# Swapping residues in a nanobody against a polymerase nucleotidyl transferase domain protein

The target is a polymerase nucleotidyl transferase domain-containing protein from unclassified Planctomycetota.

Target sequence: MRELHAWAAELRKRRPEVQKVGLFGSYATDTYGPRSDADLLIILRASDKPFRDRIPEFLPAGLSVPCDVFPYTTDEIESLQRDGSPWIKHILKEVLWL

Starting nanobody, numbered sequentially like the target: QVQLVETGGGLVQPGGSLRLSCTASGFTSDYPAMTWYRQAPGKQRELVAVIRIISGRTNYTDSVRGRFTISRDNTKNMVYLQMNSLKPEDTAVYYCNVEPNTSWGQGTQVTVSS

Predicted complex (target, then binder):
């Protein structure tokens, strides 16, 4: 947890388009096990790239746990919420903001 | 455009098994997750299972944990849902998706009835 908070703080400093960073999945729900991954929701103010091209820019390096990253723009989150996306509902139900 | 084709649905008795298949095309395999959802008549579409593409980790909604298994063919853009110990409550149209895609396929009907 402390490691992820430090990483998120550094990311927000380094990348001004990053609005918020959240943790979800097994780490967020205390279902953590020895092979658990950290699922990272990254909210961007905007992006000129398709979703898949954002992922390499935000993958953490040197952390003690494997991470998956989900870098959405605010517009994408709002649109998915408006459309009733079960995926976004799932994430937001569990998310812990870092 | 992402195209999603769900197959493998059918009529089964309680306690039976089915294996659903999903072919996803018109995207790259760089999307972070593939998902299965279901929608019963008069209900909202709900998340059933998730597989993370890079890590391979899976999560399930509580009502199917231990009975359903999501898996992926690494050599194809296919995801599967193995459904065991089926109950009438599992009756629904099942949909797959790749996140964050917002369009849907036609789905495949699963009916569990004696």
């Amino acid at each position: 947890m402390r490691e992820l908070h430090a990483w998120a703080a550094e990311l927000r400093k380094r990348r001004p388009e990053v609005q918020k960073v959240g943790l979800f999945g097994s780490y967020a729900t205390d279902t953590y096990g020895p092979r658990s991954d950290a699922d990272l929701l990254i909210i961007l103010r905007a992006s000129d790239k398709p979703f898949r091209d954002r992922i390499p820019e935000f993958l953490p390096a040197g952390l003690s746990v494997p991470c998956d990253v989900f870098p959405y723009t605010t517009d994408e989150i709002e649109s998915l919420q408006r459309d009733g996306s079960p995926w976004i509902k799932h994430i937001l139900k569990e998310v812990l903001w870092l | 455009q992402v195209q999603l084709v769900e197959t493998g649905g059918g009529l089964v008795q309680p306690g039976g098994s089915l294996r659903l298949s999903c072919t996803a095309s018109g995207f790259t395999s760089d999307y972070p997750a593939m998902t299965w959802y279901r929608q019963a008549p008069g209900k909202q579409r709900e998340l059933v299972a998730v597989i993370r593409i890079i890590s391979g980790r899976t999560n399930y909604t509580d009502s199917v944990r231990g009975r359903f298994t999501i898996s992926r063919d690494n050599t194809k853009n296919m995801v599967y849902l193995q459904m065991n110990s089926l109950k009438p409550e599992d009756t629904a149209v099942y949909y797959c998706n790749v996140e964050p895609n917002t369009s849907w396929g036609q789905g495949t009907q699963v009916t569990v009835s004696s």

All structures and binding changes here were predicted by computation, and none was confirmed by measurement.

## T28A, E99H and T102Y

The first mutant changed the binder's T28 in CDR1 and E99 and T102 in CDR3. Their contacts were unknown, since the starting design could not be placed reliably on the target. The trio is worth a look because it impaired predicted binding. Its position was just as uncertain, so no contact explains the drop, and the start remained the working design.

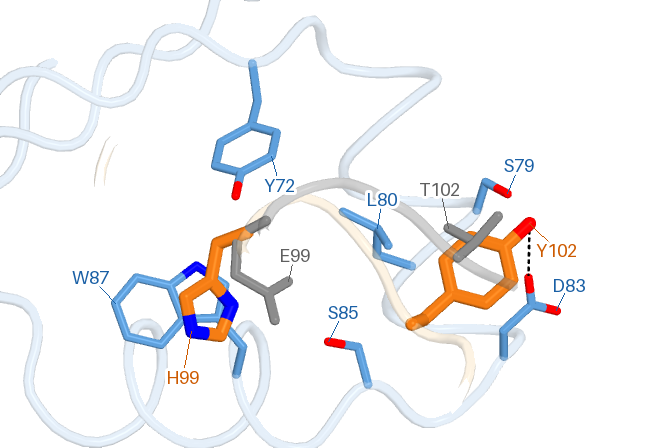
T102Y and E99H near target Y72, D83, S85 and W87, with old side chains in gray, new ones in orange and target residues in blue. Here and below, any dashes link polar atoms that lie close in one sampled model; some don't hold up in repeat predictions, and the text doesn't count them.

## R52K and I54V

These swaps shortened CDR2 side chains whose partners were likewise unknown. Under them, predicted affinity moved upward, and the mutant became the working design.

The binder now had a defined position. Its K52 formed salt bridges with target D37, D39 and D68 and lay against F70, while V54 only grazed target I55. Lysine's compact charged tip plausibly suited this acidic cluster, although the swaps were not tested separately.

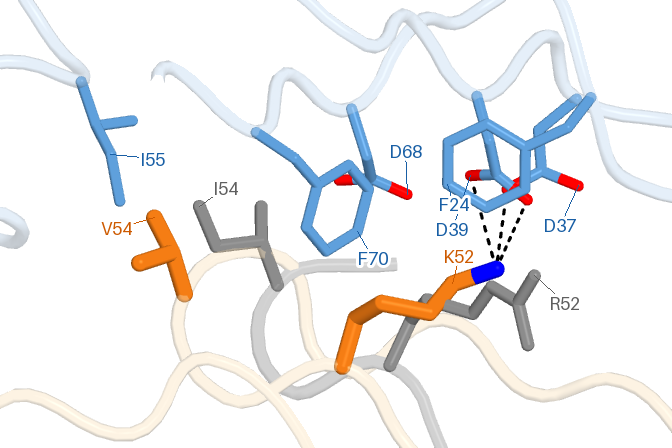
R52K and I54V with target D37, D39, I55, D68 and F70.

## A33V, E99D and T102V

Binder A33 in CDR1 and E99 in CDR3 both rested on target W87, and T102 lay against target D83 and S85. The triple mutant probably bound better, by prediction, and was carried forward.

D99 and V102 kept the same partners, while V33 reached target F70 as well as W87. Valine may have filled space between those rings, but the credit belongs to the whole set.

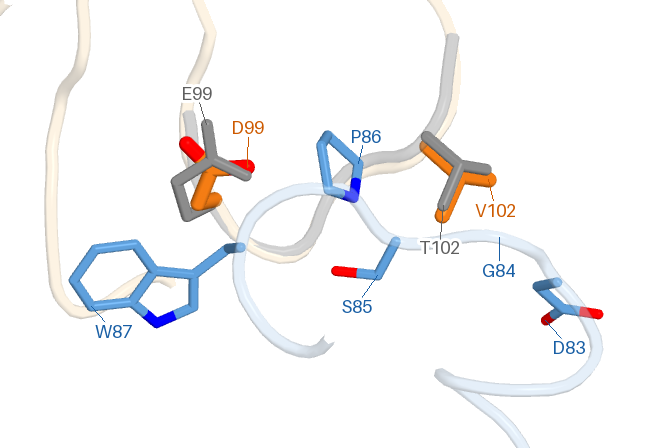
T102V and E99D beside target D83, S85 and W87.

## R57W and D99E

In CDR2, binder R57 lay along target D37 and P66 and formed a salt bridge with D68. Binder D99 touched target W87. According to the model, these swaps sharply decreased binding, and the working design stayed unchanged.

The mutant had no dependable placement. Tryptophan cannot replace arginine's charge, a likely cost beside an acidic patch, though the longer E99 may have contributed.

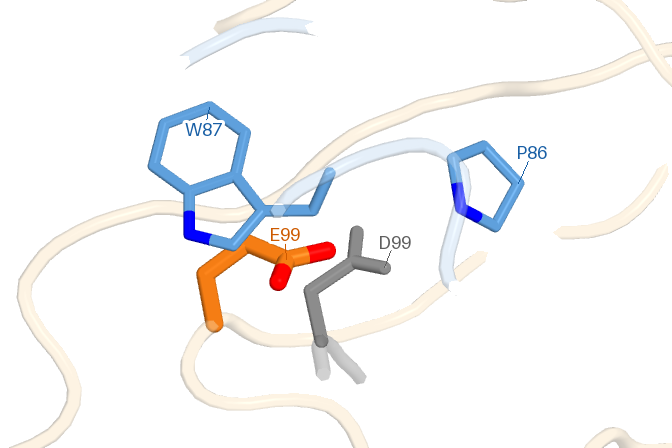
D99E beside target P86 and W87.

## V54G, P100L and V102L

Binder V54 brushed target I55, while in CDR3, P100 sat on target L80 and V102 on D83 and S85. Compared with the working design, the swaps produced much looser predicted binding and were dropped.

The model could not settle on a complex. Adding a glycine and removing a proline may have made both loops too flexible.

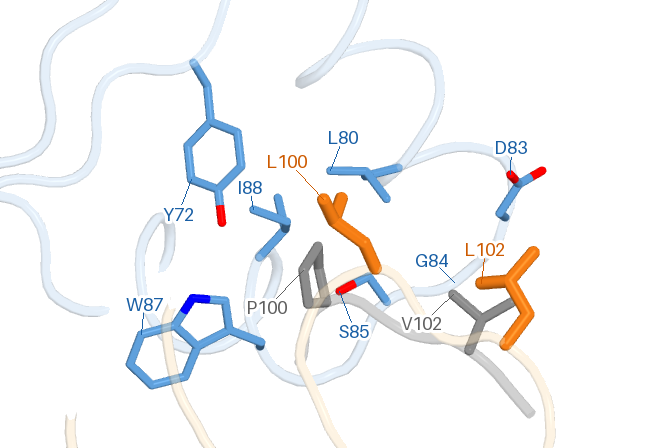
P100L and V102L laid onto the earlier design's pose, near target L80, D83 and S85.

## S55K and R57N

Binder S55 in CDR2 donated a hydrogen bond to target D68, which was also R57's salt bridge partner. This pair merits a look because it severely impaired predicted binding. Neither swap was kept.

K55 took up a salt bridge with target D68 and a hydrogen bond to the C67 backbone, and N57 hydrogen-bonded to D37. Binder D30 gained a salt bridge with target R52, but binder K52 lost its own with D37. Moving the positive charge along the loop apparently could not replace the original arrangement.

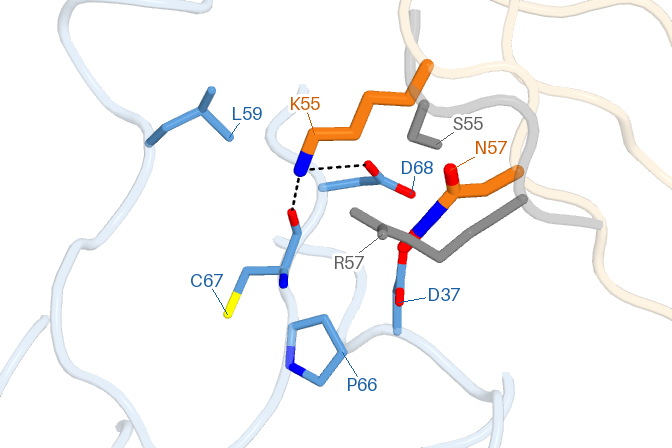
R57N and S55K with target D37, P66, C67 and D68.

## D99Q and V102P

Binder D99 leaned on target W87, and V102 on D83 and S85. Under these CDR3 swaps, computed affinity moved downward, so they were set aside.

Q99 still met W87, but P102 touched only D83, and binder V50 came away from W87. Proline's constrained backbone may have reshaped the loop and disturbed nearby packing.

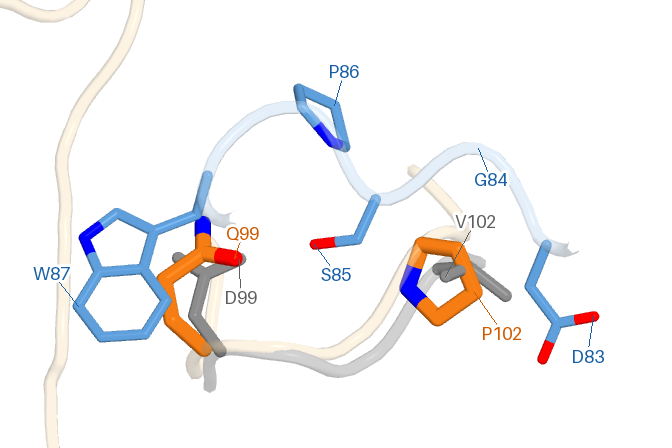
V102P and D99Q beside target D83, S85 and W87.

## K52Y, P100G and V102T

Binder K52 paired with target D37, D39 and D68, P100 touched L80, and V102 touched D83 and S85. This variant was predicted to bind far worse and was discarded.

No reliable binding position emerged. Putting a bulky neutral ring among the aspartates is an obvious suspect, but G100 could also have loosened CDR3.

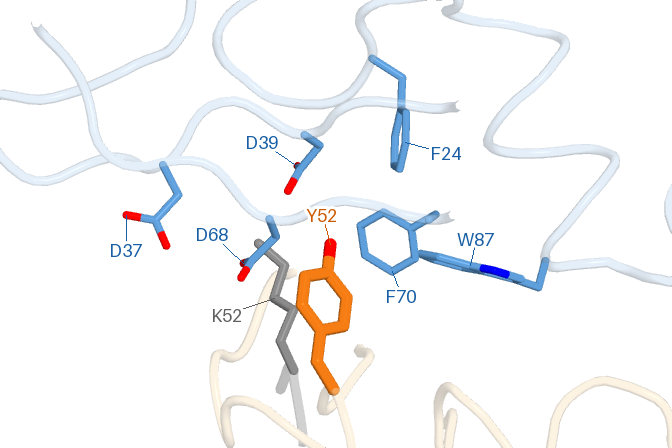
K52Y with target D37, D39, D68 and F70.

## D99N and N101L

In the binder's CDR3, D99 contacted target W87 and N101 skimmed P86. According to the model, the swaps decreased binding, and the working design stood.

N99 kept W87 and added hydrogen bonds to target Y72 and S85, while L101 still hardly reached P86. Elsewhere, binder D30 gained a salt bridge with target R52, and binder K52 lost the one with D37. That loss may have outweighed the new bonds.

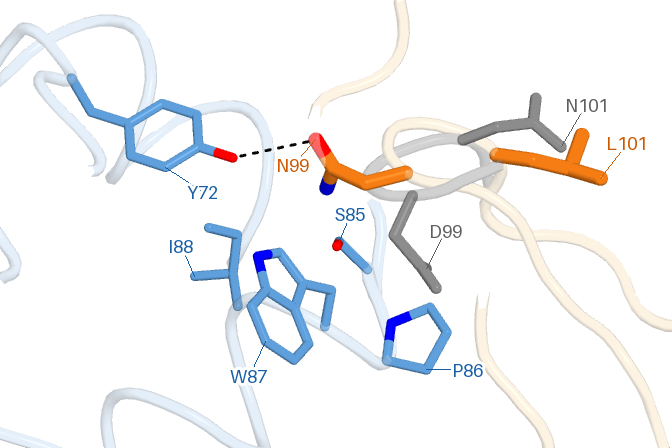
D99N and N101L near target Y72, S85, P86 and W87.

## V33T and R57I

Binder V33 nestled against target F70 and W87, and R57 engaged D37, P66 and D68. Relative to the working design, the pair gave far looser predicted binding and was not retained.

The binder shifted, leaving T33 on target F70 alone and I57 on S36. CDR1 gained contacts with target F51, R52 and I55, but binder L47, V50 and S55 lost their holds on H90, W87 and D68, respectively. A polar group among aromatics and a greasy one beside acids probably both fitted poorly.

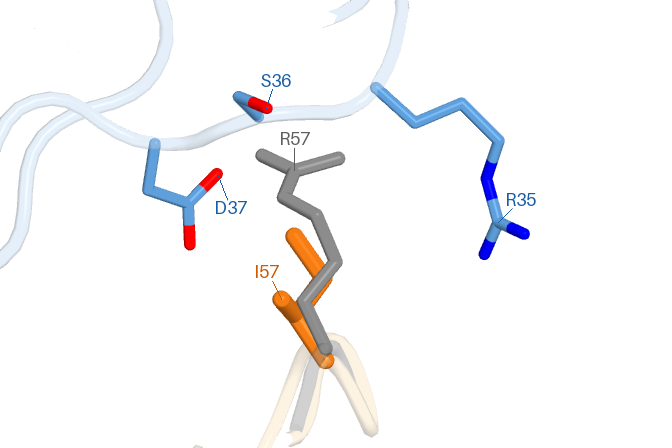
R57I near target R35, S36 and D37, with the old binder laid onto the new pose.

## D30Y and S55H

Binder D30 in CDR1 sat at the fringe of target P50, F51 and R52, and S55 hydrogen-bonded to D68. These swaps are of interest because they greatly impaired predicted binding. Both were left behind.

With no trustworthy complex, the cause is unclear. Histidine may have been too large for serine's place beside D68, so the result says little about tyrosine alone.

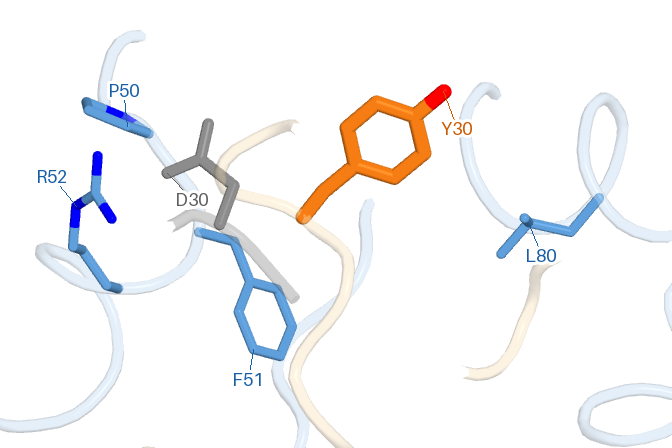
D30Y near target P50, F51 and R52.

## P32Q, S55I and D99E

Binder P32 in CDR1 lay against target F51 and F70, S55 bonded to D68, and D99 touched W87. Under the three swaps, predicted affinity fell steeply, and none was adopted.

Q32 kept only F51, I55 pressed against D68 with no hydroxyl to offer it, and E99 stayed on W87. Lost aromatic packing and a lost hydrogen bond could each have mattered.

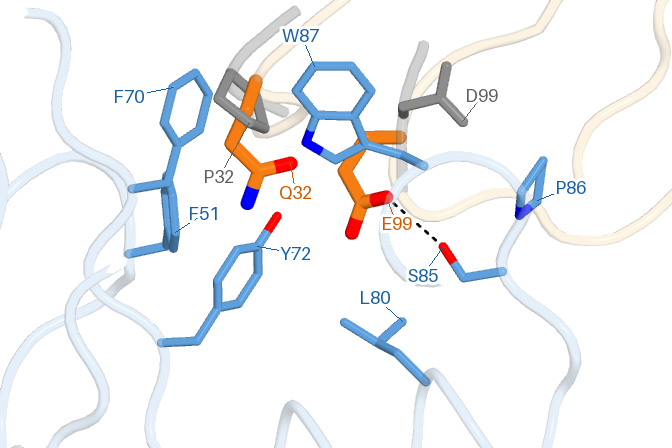
P32Q and D99E with target F51, F70 and W87.

## K52R, T58D and N59P

In the binder's CDR2, K52 bridged target D37, D39 and D68, T58 had no lasting partner, and N59 lightly touched G25, S26 and D39. The prediction was that this variant probably bound much worse, so the working design held.

Binder R52 kept a salt bridge only with D39, and neither D58 nor P59 made a stable contact. Binder R57 lost its salt bridge to D68, P32 left F70, and Y37 left P86. A bulkier cation, an added acid or a proline-distorted backbone might each have unsettled the fit.

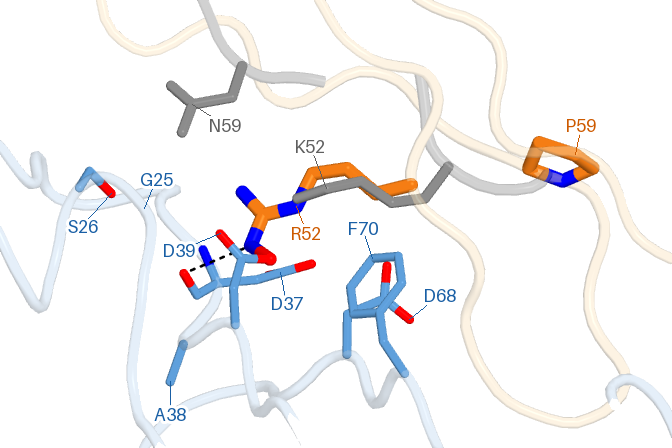
K52R and N59P with target G25, S26, D37, D39 and D68.

## V50F and V54I

In CDR2, binder V50 rested on target W87, and V54 just reached I55. According to the model, the swaps increased binding, making this the working design.

F50 stayed on W87, binder L47 joined it there, and K52 regained contact with target F70. The restored I54 remained peripheral, so fuller packing around the tryptophan is the likelier explanation, though F50 was not tested alone.

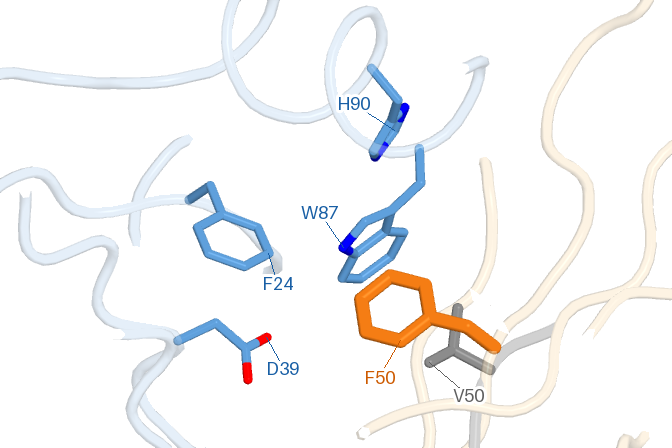
V50F with target F24, D39, W87 and H90.

## D30I and K52N

Binder D30 made glancing contact with target P50, F51 and R52, while binder K52 met D37, D39, D68 and F70. Against the working design, the swaps produced far looser predicted binding and were rejected.

The complex could no longer be placed with confidence. Like tyrosine earlier, asparagine removed the charge facing the aspartates, which seems more consequential than the change at the fringe.

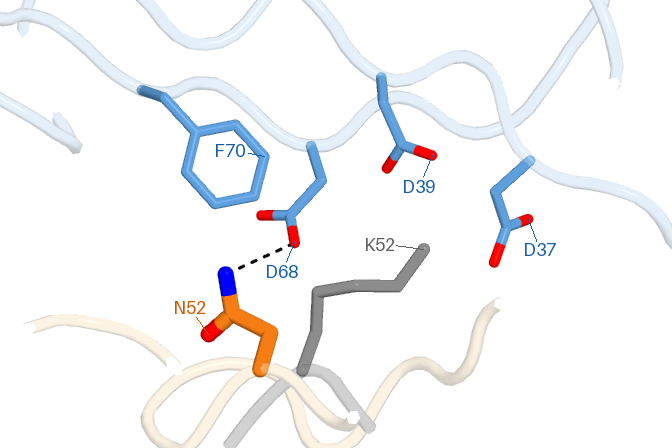
K52N facing target D37, D39, D68 and F70.

## K52R and D99E

These conservative swaps enlarged binder K52, at the target's acidic cluster, and D99, on target W87. They deserve a look because they strongly impaired predicted binding, and the working design kept K52 and D99.

Binder R52 preserved all of lysine's partners, and E99 still touched W87. Binder T35 gained contact with W87, but L47 lost it, P32 left F70, and R57 left P66. The larger side chains may have pushed their neighbors out of place, suggesting that the right charge was not enough.

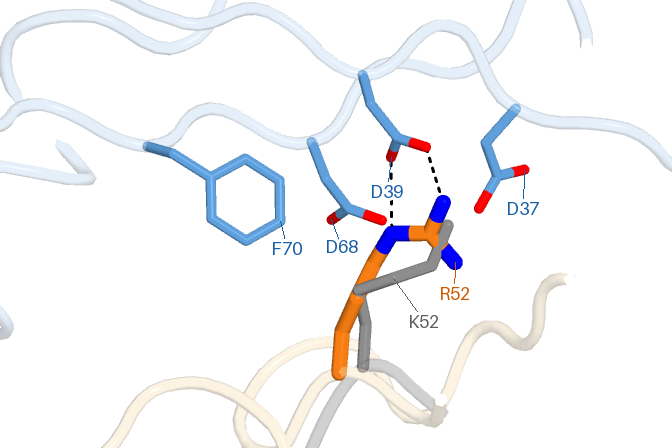
K52R with target D37, D39, D68 and F70.

## D30F and V102N

Binder D30 barely reached target P50, F51 and R52, and V102 now touched only S85. Under these swaps, predicted affinity moved upward, and both were kept.

F30 settled against target F51 and R52, while N102 had no persistent partner and binder P100 gained contact with W87. Phenylalanine plausibly turned a marginal contact into useful packing, though N102 may have helped by letting CDR3 adjust.

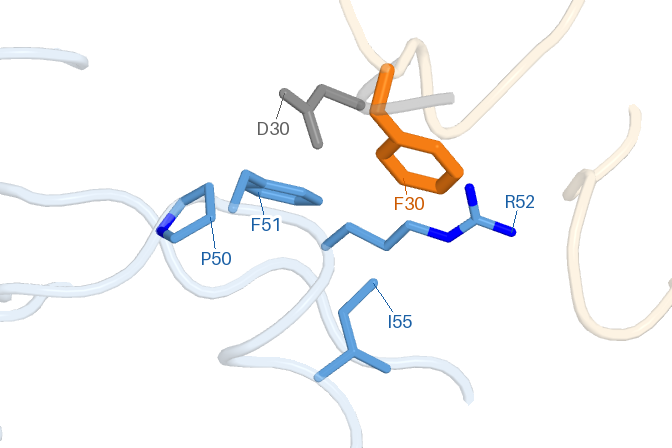
D30F with target P50, F51, R52 and I55.

## The resulting nanobody

That mutant was the best overall, with a confidently modeled interface and far better predicted binding than the start. It carried D30F, A33V, V50F, R52K, E99D and T102N.

Final sequence: QVQLVETGGGLVQPGGSLRLSCTASGFTSFYPVMTWYRQAPGKQRELVAFIKIISGRTNYTDSVRGRFTISRDNTKNMVYLQMNSLKPEDTAVYYCNVDPNNSWGQGTQVTVSS

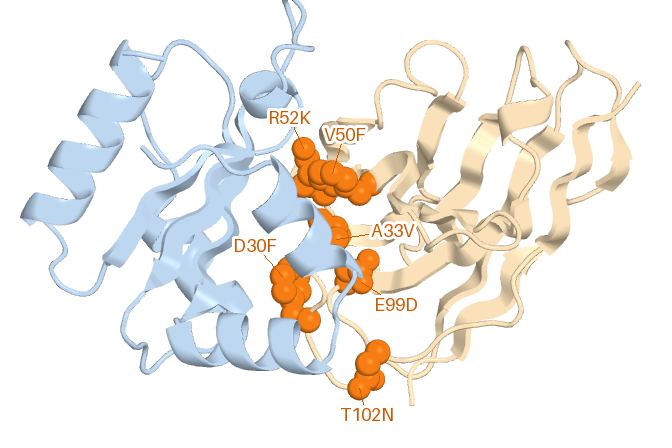
The final complex, with the target in pale blue, the binder in pale orange and side chains that differ from the start as orange spheres.

## What this target wants

At the acidic patch formed by target D37, D39 and D68, the predictions favor lysine at binder position 52, arginine at 57 and a small hydrogen-bonding serine at 55. Binder N59 adds a hydrogen bond to D39.

On the neighboring aromatic surface, they favor close nonpolar packing. Binder F30 and P32 cover target F51, P32 and V33 meet F70, and V33, L47, F50 and P100 surround W87, alongside the short D99. The framework contributes too, with binder Y37 and W104 on target P86, and Q44 and R65 hydrogen-bonded to target K89 and T31. Binder positions 54 and 102 make little direct contact.

The predictions argue against removing the charge at binder 52 or 57, enlarging 52 or 55, making 32 or 33 polar, or replacing P100. Every mutant combined swaps, so these preferences are inferences from combinations.